A tryptophan in a loop, just past an aspartate and a glycine, is the most distinctive residue of this site on a bacterial SMI1/KNR4 family protein. The binder is a 115-residue nanobody, numbered sequentially along its chain rather than by an antibody scheme. All structures and outcomes here are computed predictions, untested by experiment.

Target: MMYKLIEPEVAGSLGEETELDNSVFPPYVKKLHYEFDGWLGDDILESFPCYIVTDCLRKDLENNKFTGISFNDVTVSKSETFLDIYPNRELPKFYWLKVGGESFKDDFFITKENILAISEKVNLVLQKHNFNNADIEDLQD

Starting nanobody: QVQLQESGGGLVQAGGSLRLSCAVSGILFSKSVLYWYRQAPGKQRELVAIIYTRGGTLYADSAKGRFTISRDNTKNTVYLQMDNLKPEDTAVYYCNALFLRSSYWGQGTQVTVSS

Predicted starting complex, target first:
């Protein structure tokens, strides 16, 4: 199975309501709050070590029954920085994309370098969505 | 310890250029979002520019077309190239790094633009 490494747009930070355990690396996140500082418009976003997706992309990923992921609720807010740049911009609904796949078996997994790996089938679906501000490269063996 | 050290400020005539640098240590720079802010006397600190981990940028309206934020992950340094400077750009400029849930600030560098 061919894989791509992706590093999505980082539109913000882990907000203050995030519950995380920093005793391990990457930190274990129990509850995710994503606070936007900006948004270049992509439907999959990162704030290390977490990922969020728009509802539109979530539905498409679920309909394709891709392996190695699950979805949870995420609390979303706009920072003062976001409001300065976009005083009237609405955000769509986002979900926490939790990645827990087995390397080179599932459609999604996290490499030991903490980079998101996706199967070519997932990549083809992402190309139908807003995915303009991510780094994408082929996974080297 | 996290350290942010700005440099490159100074006095410049209107229409001139300056390049600010901010060297960052003590955090994972390649996973950090970098910001430039500025604060003029008697005013609130305001955003100038953001550069994301993947190189995407956002600018405040006052900076668009004149300022360029960039980063060099091999030197753990973020830059602000400021061109066509105006007296209204006079301020202390602050580097800010966001990593995980924490925000880290430099001490600032003074930029003074004479008319």

Each variant makes one substitution in the reference, meaning the best design so far. The first reference is the starting nanobody, which the prediction cannot place reliably on the target.

## Y35D in CDR1

Would you keep the Y35D variant or drop it? Drop it; predicted binding suffers. A large aromatic ring gives way to a short acid, but neither version docks convincingly, so there are no contacts to explain the loss.

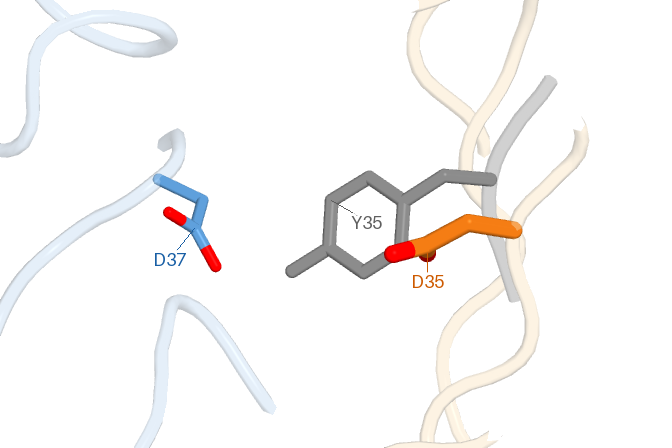
Y35D near target D37, with the old side chain in gray, the new one in orange and target residues in blue. Here and below, any dashes link polar atoms that lie close in one sampled model; some don't hold up in repeat predictions, and the text doesn't count them.

## K31G in CDR1

Is K31G predicted to be a stronger binder than the reference, or a weaker one? A weaker one. Glycine removes a positive charge and loosens the backbone. With the pose still uncertain, we cannot tell whether either matters.

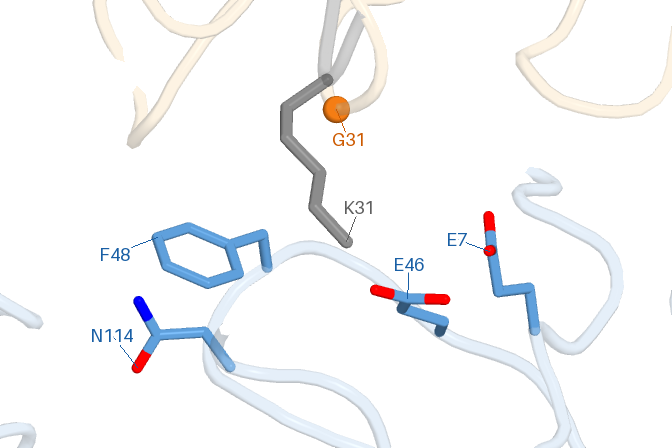
K31G with target E7, E46 and F48.

## G56K in CDR2

What does G56K do to binding? Predicted binding becomes weaker. A long, charged side chain appears where there was none, and the nanobody still has no reliable placement from which to read a cause.

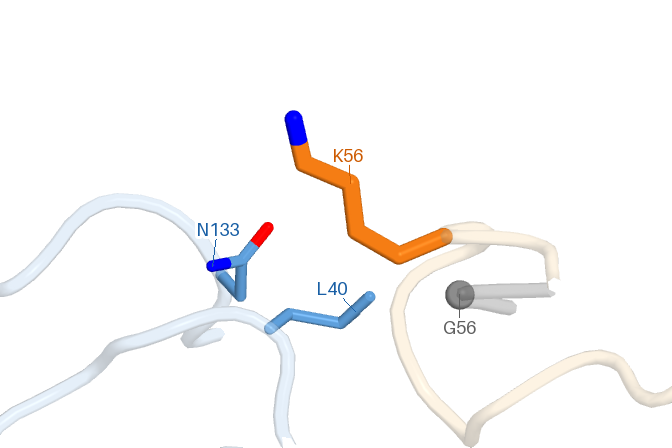
G56K with target L40 and N133.

## Y52W in CDR2

Does Y52W weaken or strengthen binding? Neither; the prediction is about steady. One aromatic replaces another without settling the pose, and the starting design remains the reference.

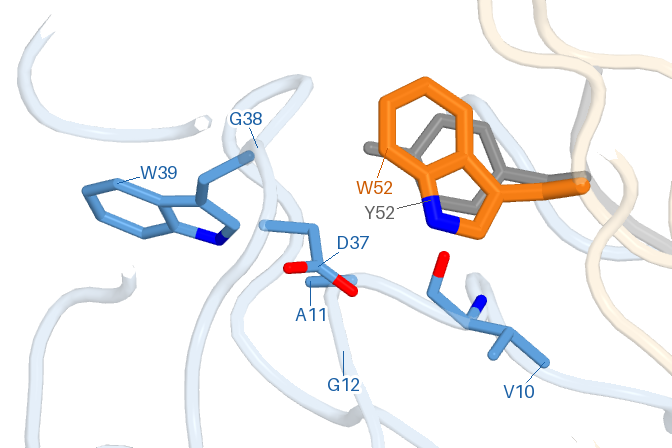
Y52W with target V10, D37, G38 and W39.

## L58E in CDR2

Is L58E a substitution to keep or to drop? Keep it; predicted binding improves, and this variant becomes the reference. With leucine there was no trustworthy pose. Now there is one, with binder E58 lying against target L40 and hydrogen bonding to target Y86.

Glutamate's carbon stem can rest on a nonpolar neighbor while its tip accepts a hydrogen bond from a tyrosine hydroxyl. Leucine can only do the first, which may be why glutamate helps fix the orientation.

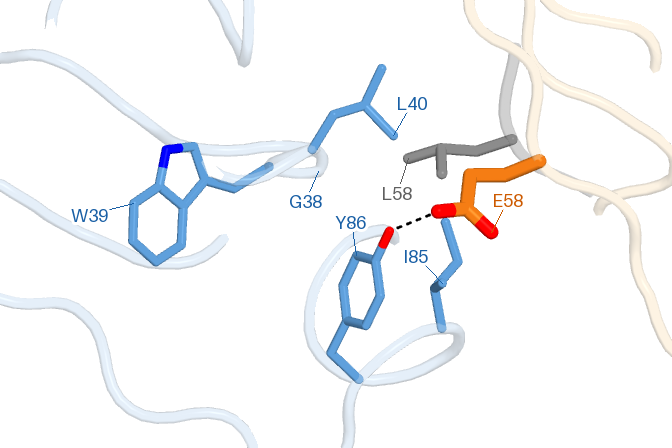
L58E with target W39, L40, I85 and Y86.

## T53R in CDR2

Would you expect T53R to bind more strongly than the reference, or more weakly? Much more weakly, by the prediction. Binder T53 rests against target V10, and with arginine there the complex loses its defined pose. In this background, the long, charged side chain apparently cannot make up for the small contact it replaces.

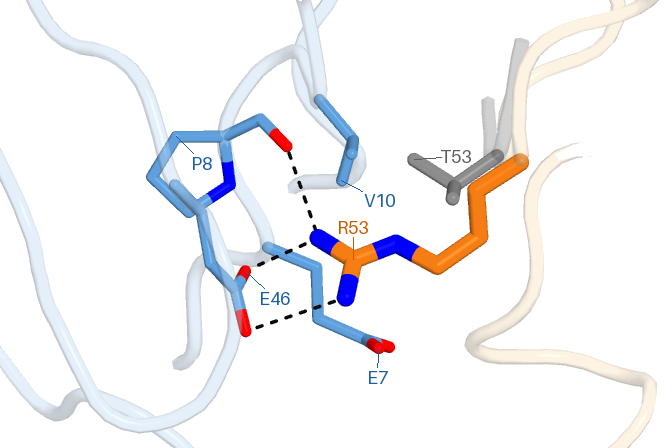
T53R with target E7, P8, V10 and E46.

## L100F in CDR3

What consequence does L100F have? Predicted binding becomes stronger, so the substitution is carried forward. Binder L100 touches target P27 and F48, and its backbone hydrogen bonds to that of target L14. Phenylalanine keeps all this and also reaches the target's L14, L20 and P49. The broader ring probably covers this nonpolar patch better.

Elsewhere, binder K31 gains a salt bridge to target E7 and binder R54 a hydrogen bond to the backbone of target A134, while binder R101 leaves target T18.

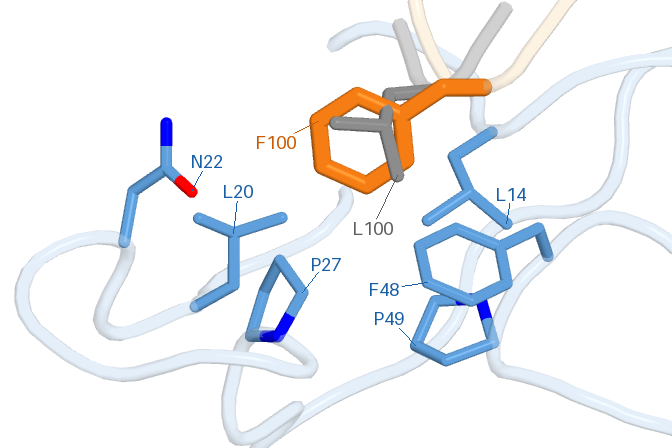
L100F with target L14, L20, P27, F48 and P49.

## T53L in CDR2

Does T53L strengthen or weaken binding? It weakens predicted binding sharply. Leucine touches target V10 just as threonine does, so the local contact does not explain the drop.

The trouble may lie farther away. Binder L28 and K31 come off target F48, and K31 no longer leans on target E46. New contacts from binder L47 to target T81 and binder E58 to target I85 do not appear to compensate.

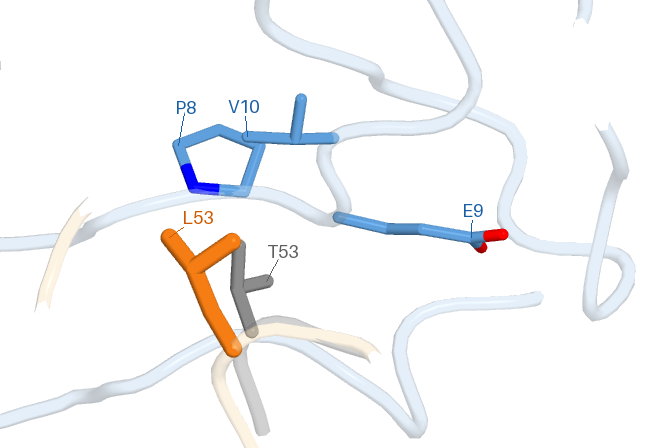
T53L with target P8, E9 and V10.

## L98V in CDR3

Would you keep L98V or drop it? Drop it; predicted binding suffers badly. Binder L98 sits against target G12, S13 and D37, whereas valine only grazes S13 and D37. It is shorter by a carbon and seems to leave the space underfilled.

Binder Y35 and Y52 pick up contacts, but others go, including the hydrogen bond from binder R54 to target A134.

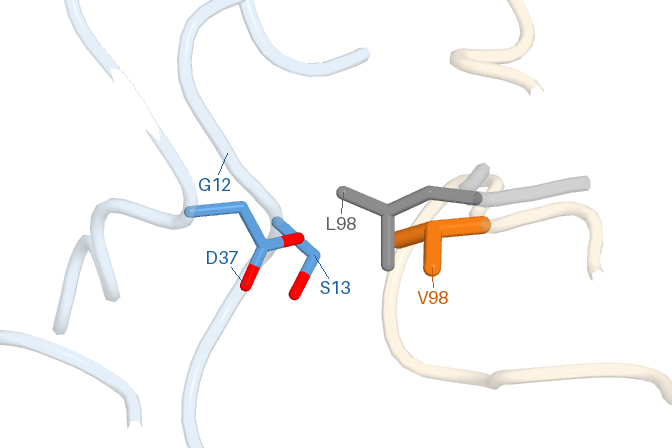
L98V with target G12, S13 and D37.

## K31L in CDR1

Is K31L a stronger or a weaker binder than the reference? A far weaker one, in the prediction. Binder K31 forms salt bridges with target E7 and E46 and lies along E46 and F48. With leucine, the nanobody can no longer be placed with confidence.

Leucine offers nonpolar bulk but no charge to answer those glutamates. Glycine also did worse here, so the positive charge probably matters.

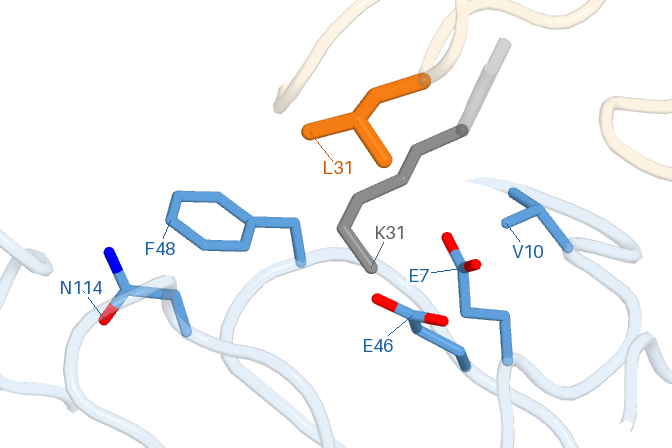
K31L with target E7, E46 and F48.

## T53Y in CDR2

How does T53Y affect binding? Predicted binding becomes much weaker. Threonine's contact with target V10 gives way to an uncertain pose. A rigid ring may be hard to accommodate here, though no dependable contacts remain to confirm that.

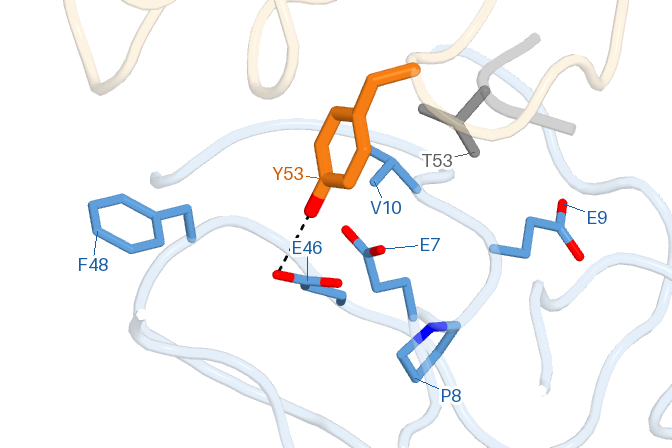
T53Y with target E7, V10, E46 and F48.

## R54T in CDR2

Does R54T weaken or strengthen the interaction? It weakens predicted binding. Binder R54 lies against target N133 and A134 and hydrogen bonds to the backbone of N132 and A134. Threonine keeps the packing but bonds to the backbone of N133 instead.

Arginine's reach and multiple donor groups probably suit this loop better. Binder Y52 gains a contact with target G38, while binder K31 loses its packing against target E46.

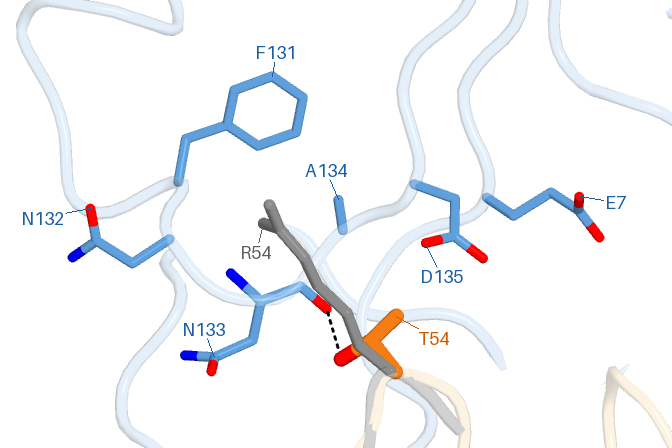
R54T with target N132, N133, A134 and D135.

## F99L in CDR3

Should F99L stay or go? It should go; predicted binding falls steeply. Binder F99 rests against target F48, and the leucine variant has no settled pose. Both residues are hydrophobic, so the size or flat aromatic face of phenylalanine seems to be what counts.

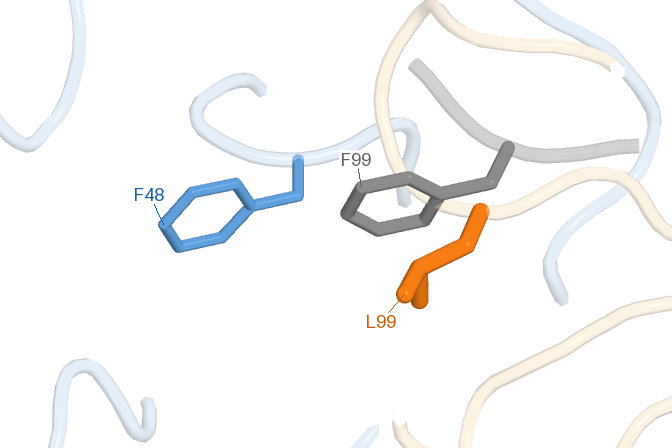
F99L with target F48.

## T53R with F100 in place

Is T53R now predicted to bind more strongly than the reference, or more weakly? Far more strongly, and it becomes the reference. Arginine trades threonine's contact with target V10 for hydrogen bonds to the backbone of target E7 and P8 and a salt bridge with target E46.

The pose shifts too. Binder Y35 meets target D37 and T81, and binder L47 also reaches T81. Binder K31 gives up E46, and binder L28 leaves target F48.

The same substitution did far worse earlier, and the two backgrounds differ only by L100F. Perhaps F100 steadies the complex enough for arginine to find polar partners, which leucine and tyrosine could not engage in the same way.

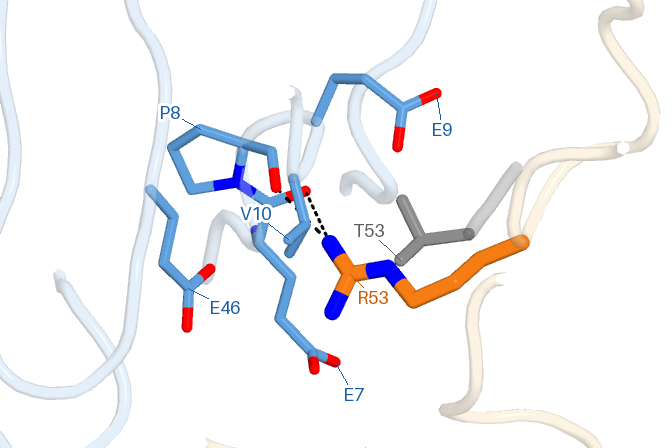
T53R with target E7, P8, V10 and E46.

## L28D in CDR1

What consequence does L28D have for binding? Predicted binding becomes stronger, and the substitution is kept. Neither leucine nor aspartate holds a lasting contact with the target in this pose, so contacts do not explain the gain. Aspartate may simply suit a water-facing loop position better.

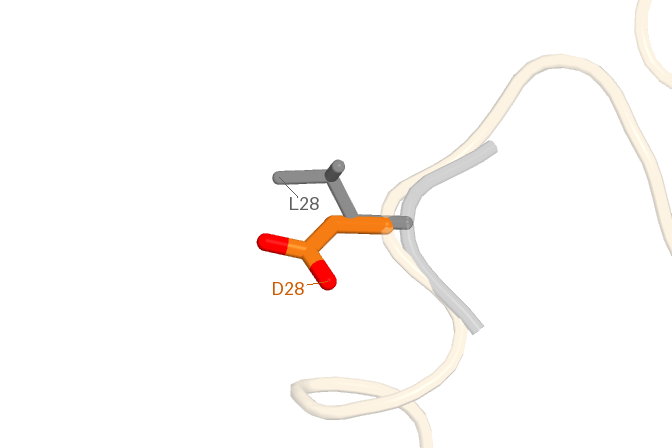
L28D, with no target residue close enough to be drawn.

## F100H in CDR3

Does F100H weaken or strengthen binding? It greatly weakens predicted binding. In the current reference, binder F100 lies against target F48, and with histidine the pose becomes unreliable. Histidine is aromatic too, but smaller and more polar, so this spot appears to need a hydrophobic partner.

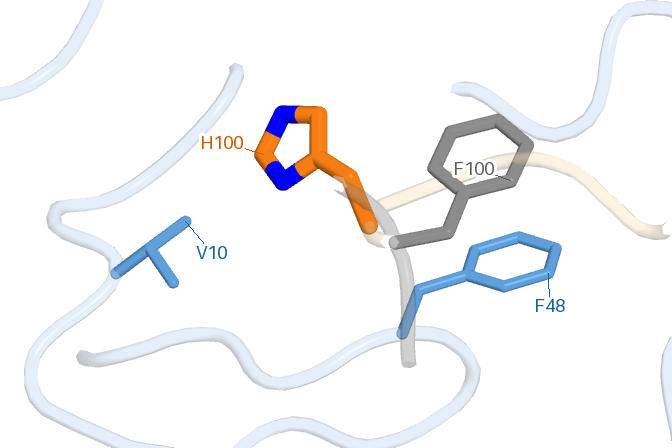
F100H with target V10 and F48.

## What this target wants

The best design combines L28D, T53R, L58E and L100F. It has a confidently modelled interface and is predicted to bind far better than the start.

Final nanobody: QVQLQESGGGLVQAGGSLRLSCAVSGIDFSKSVLYWYRQAPGKQRELVAIIYRRGGTEYADSAKGRFTISRDNTKNTVYLQMDNLKPEDTAVYYCNALFFRSSYWGQGTQVTVSS

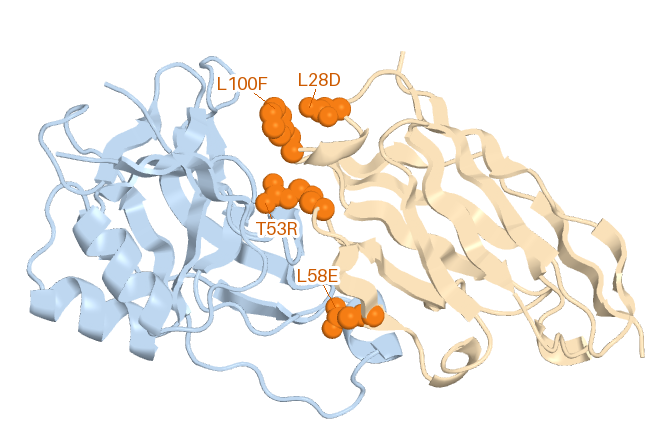
The whole final complex, with the target in pale blue, the binder in pale orange and the side chains that differ from the start as orange spheres.

The predictions favor long, positive side chains facing the target's acids and backbone carbonyls. In the final model, binder K31 pairs with target E7, and binder R53 bonds to the backbone of E7 and P8. Binder R54 bonds to the backbone of target A134 and pairs with D135. Arginine at 53 is favored only with F100 present.

At binder position 58 they favor glutamate, which nestles among target G38, L40, I85 and Y86 and hydrogen bonds to Y86 and the backbone of W39. Nearby, binder Y35 and framework Y37 hydrogen bond to target D37 and T81, respectively, while binder L47 and I50 cover target I85.

In CDR3, they favor phenylalanine at 99 and 100, with F100 against target F48, and leucine at 98 against target S13. Away from the interface, aspartate is preferred to leucine at 28.

The predictions argue against removing the charge at binder positions 31 or 54, shrinking 98 or 99, and putting leucine or tyrosine at 53, histidine at 100, aspartate at 35 or lysine at 56.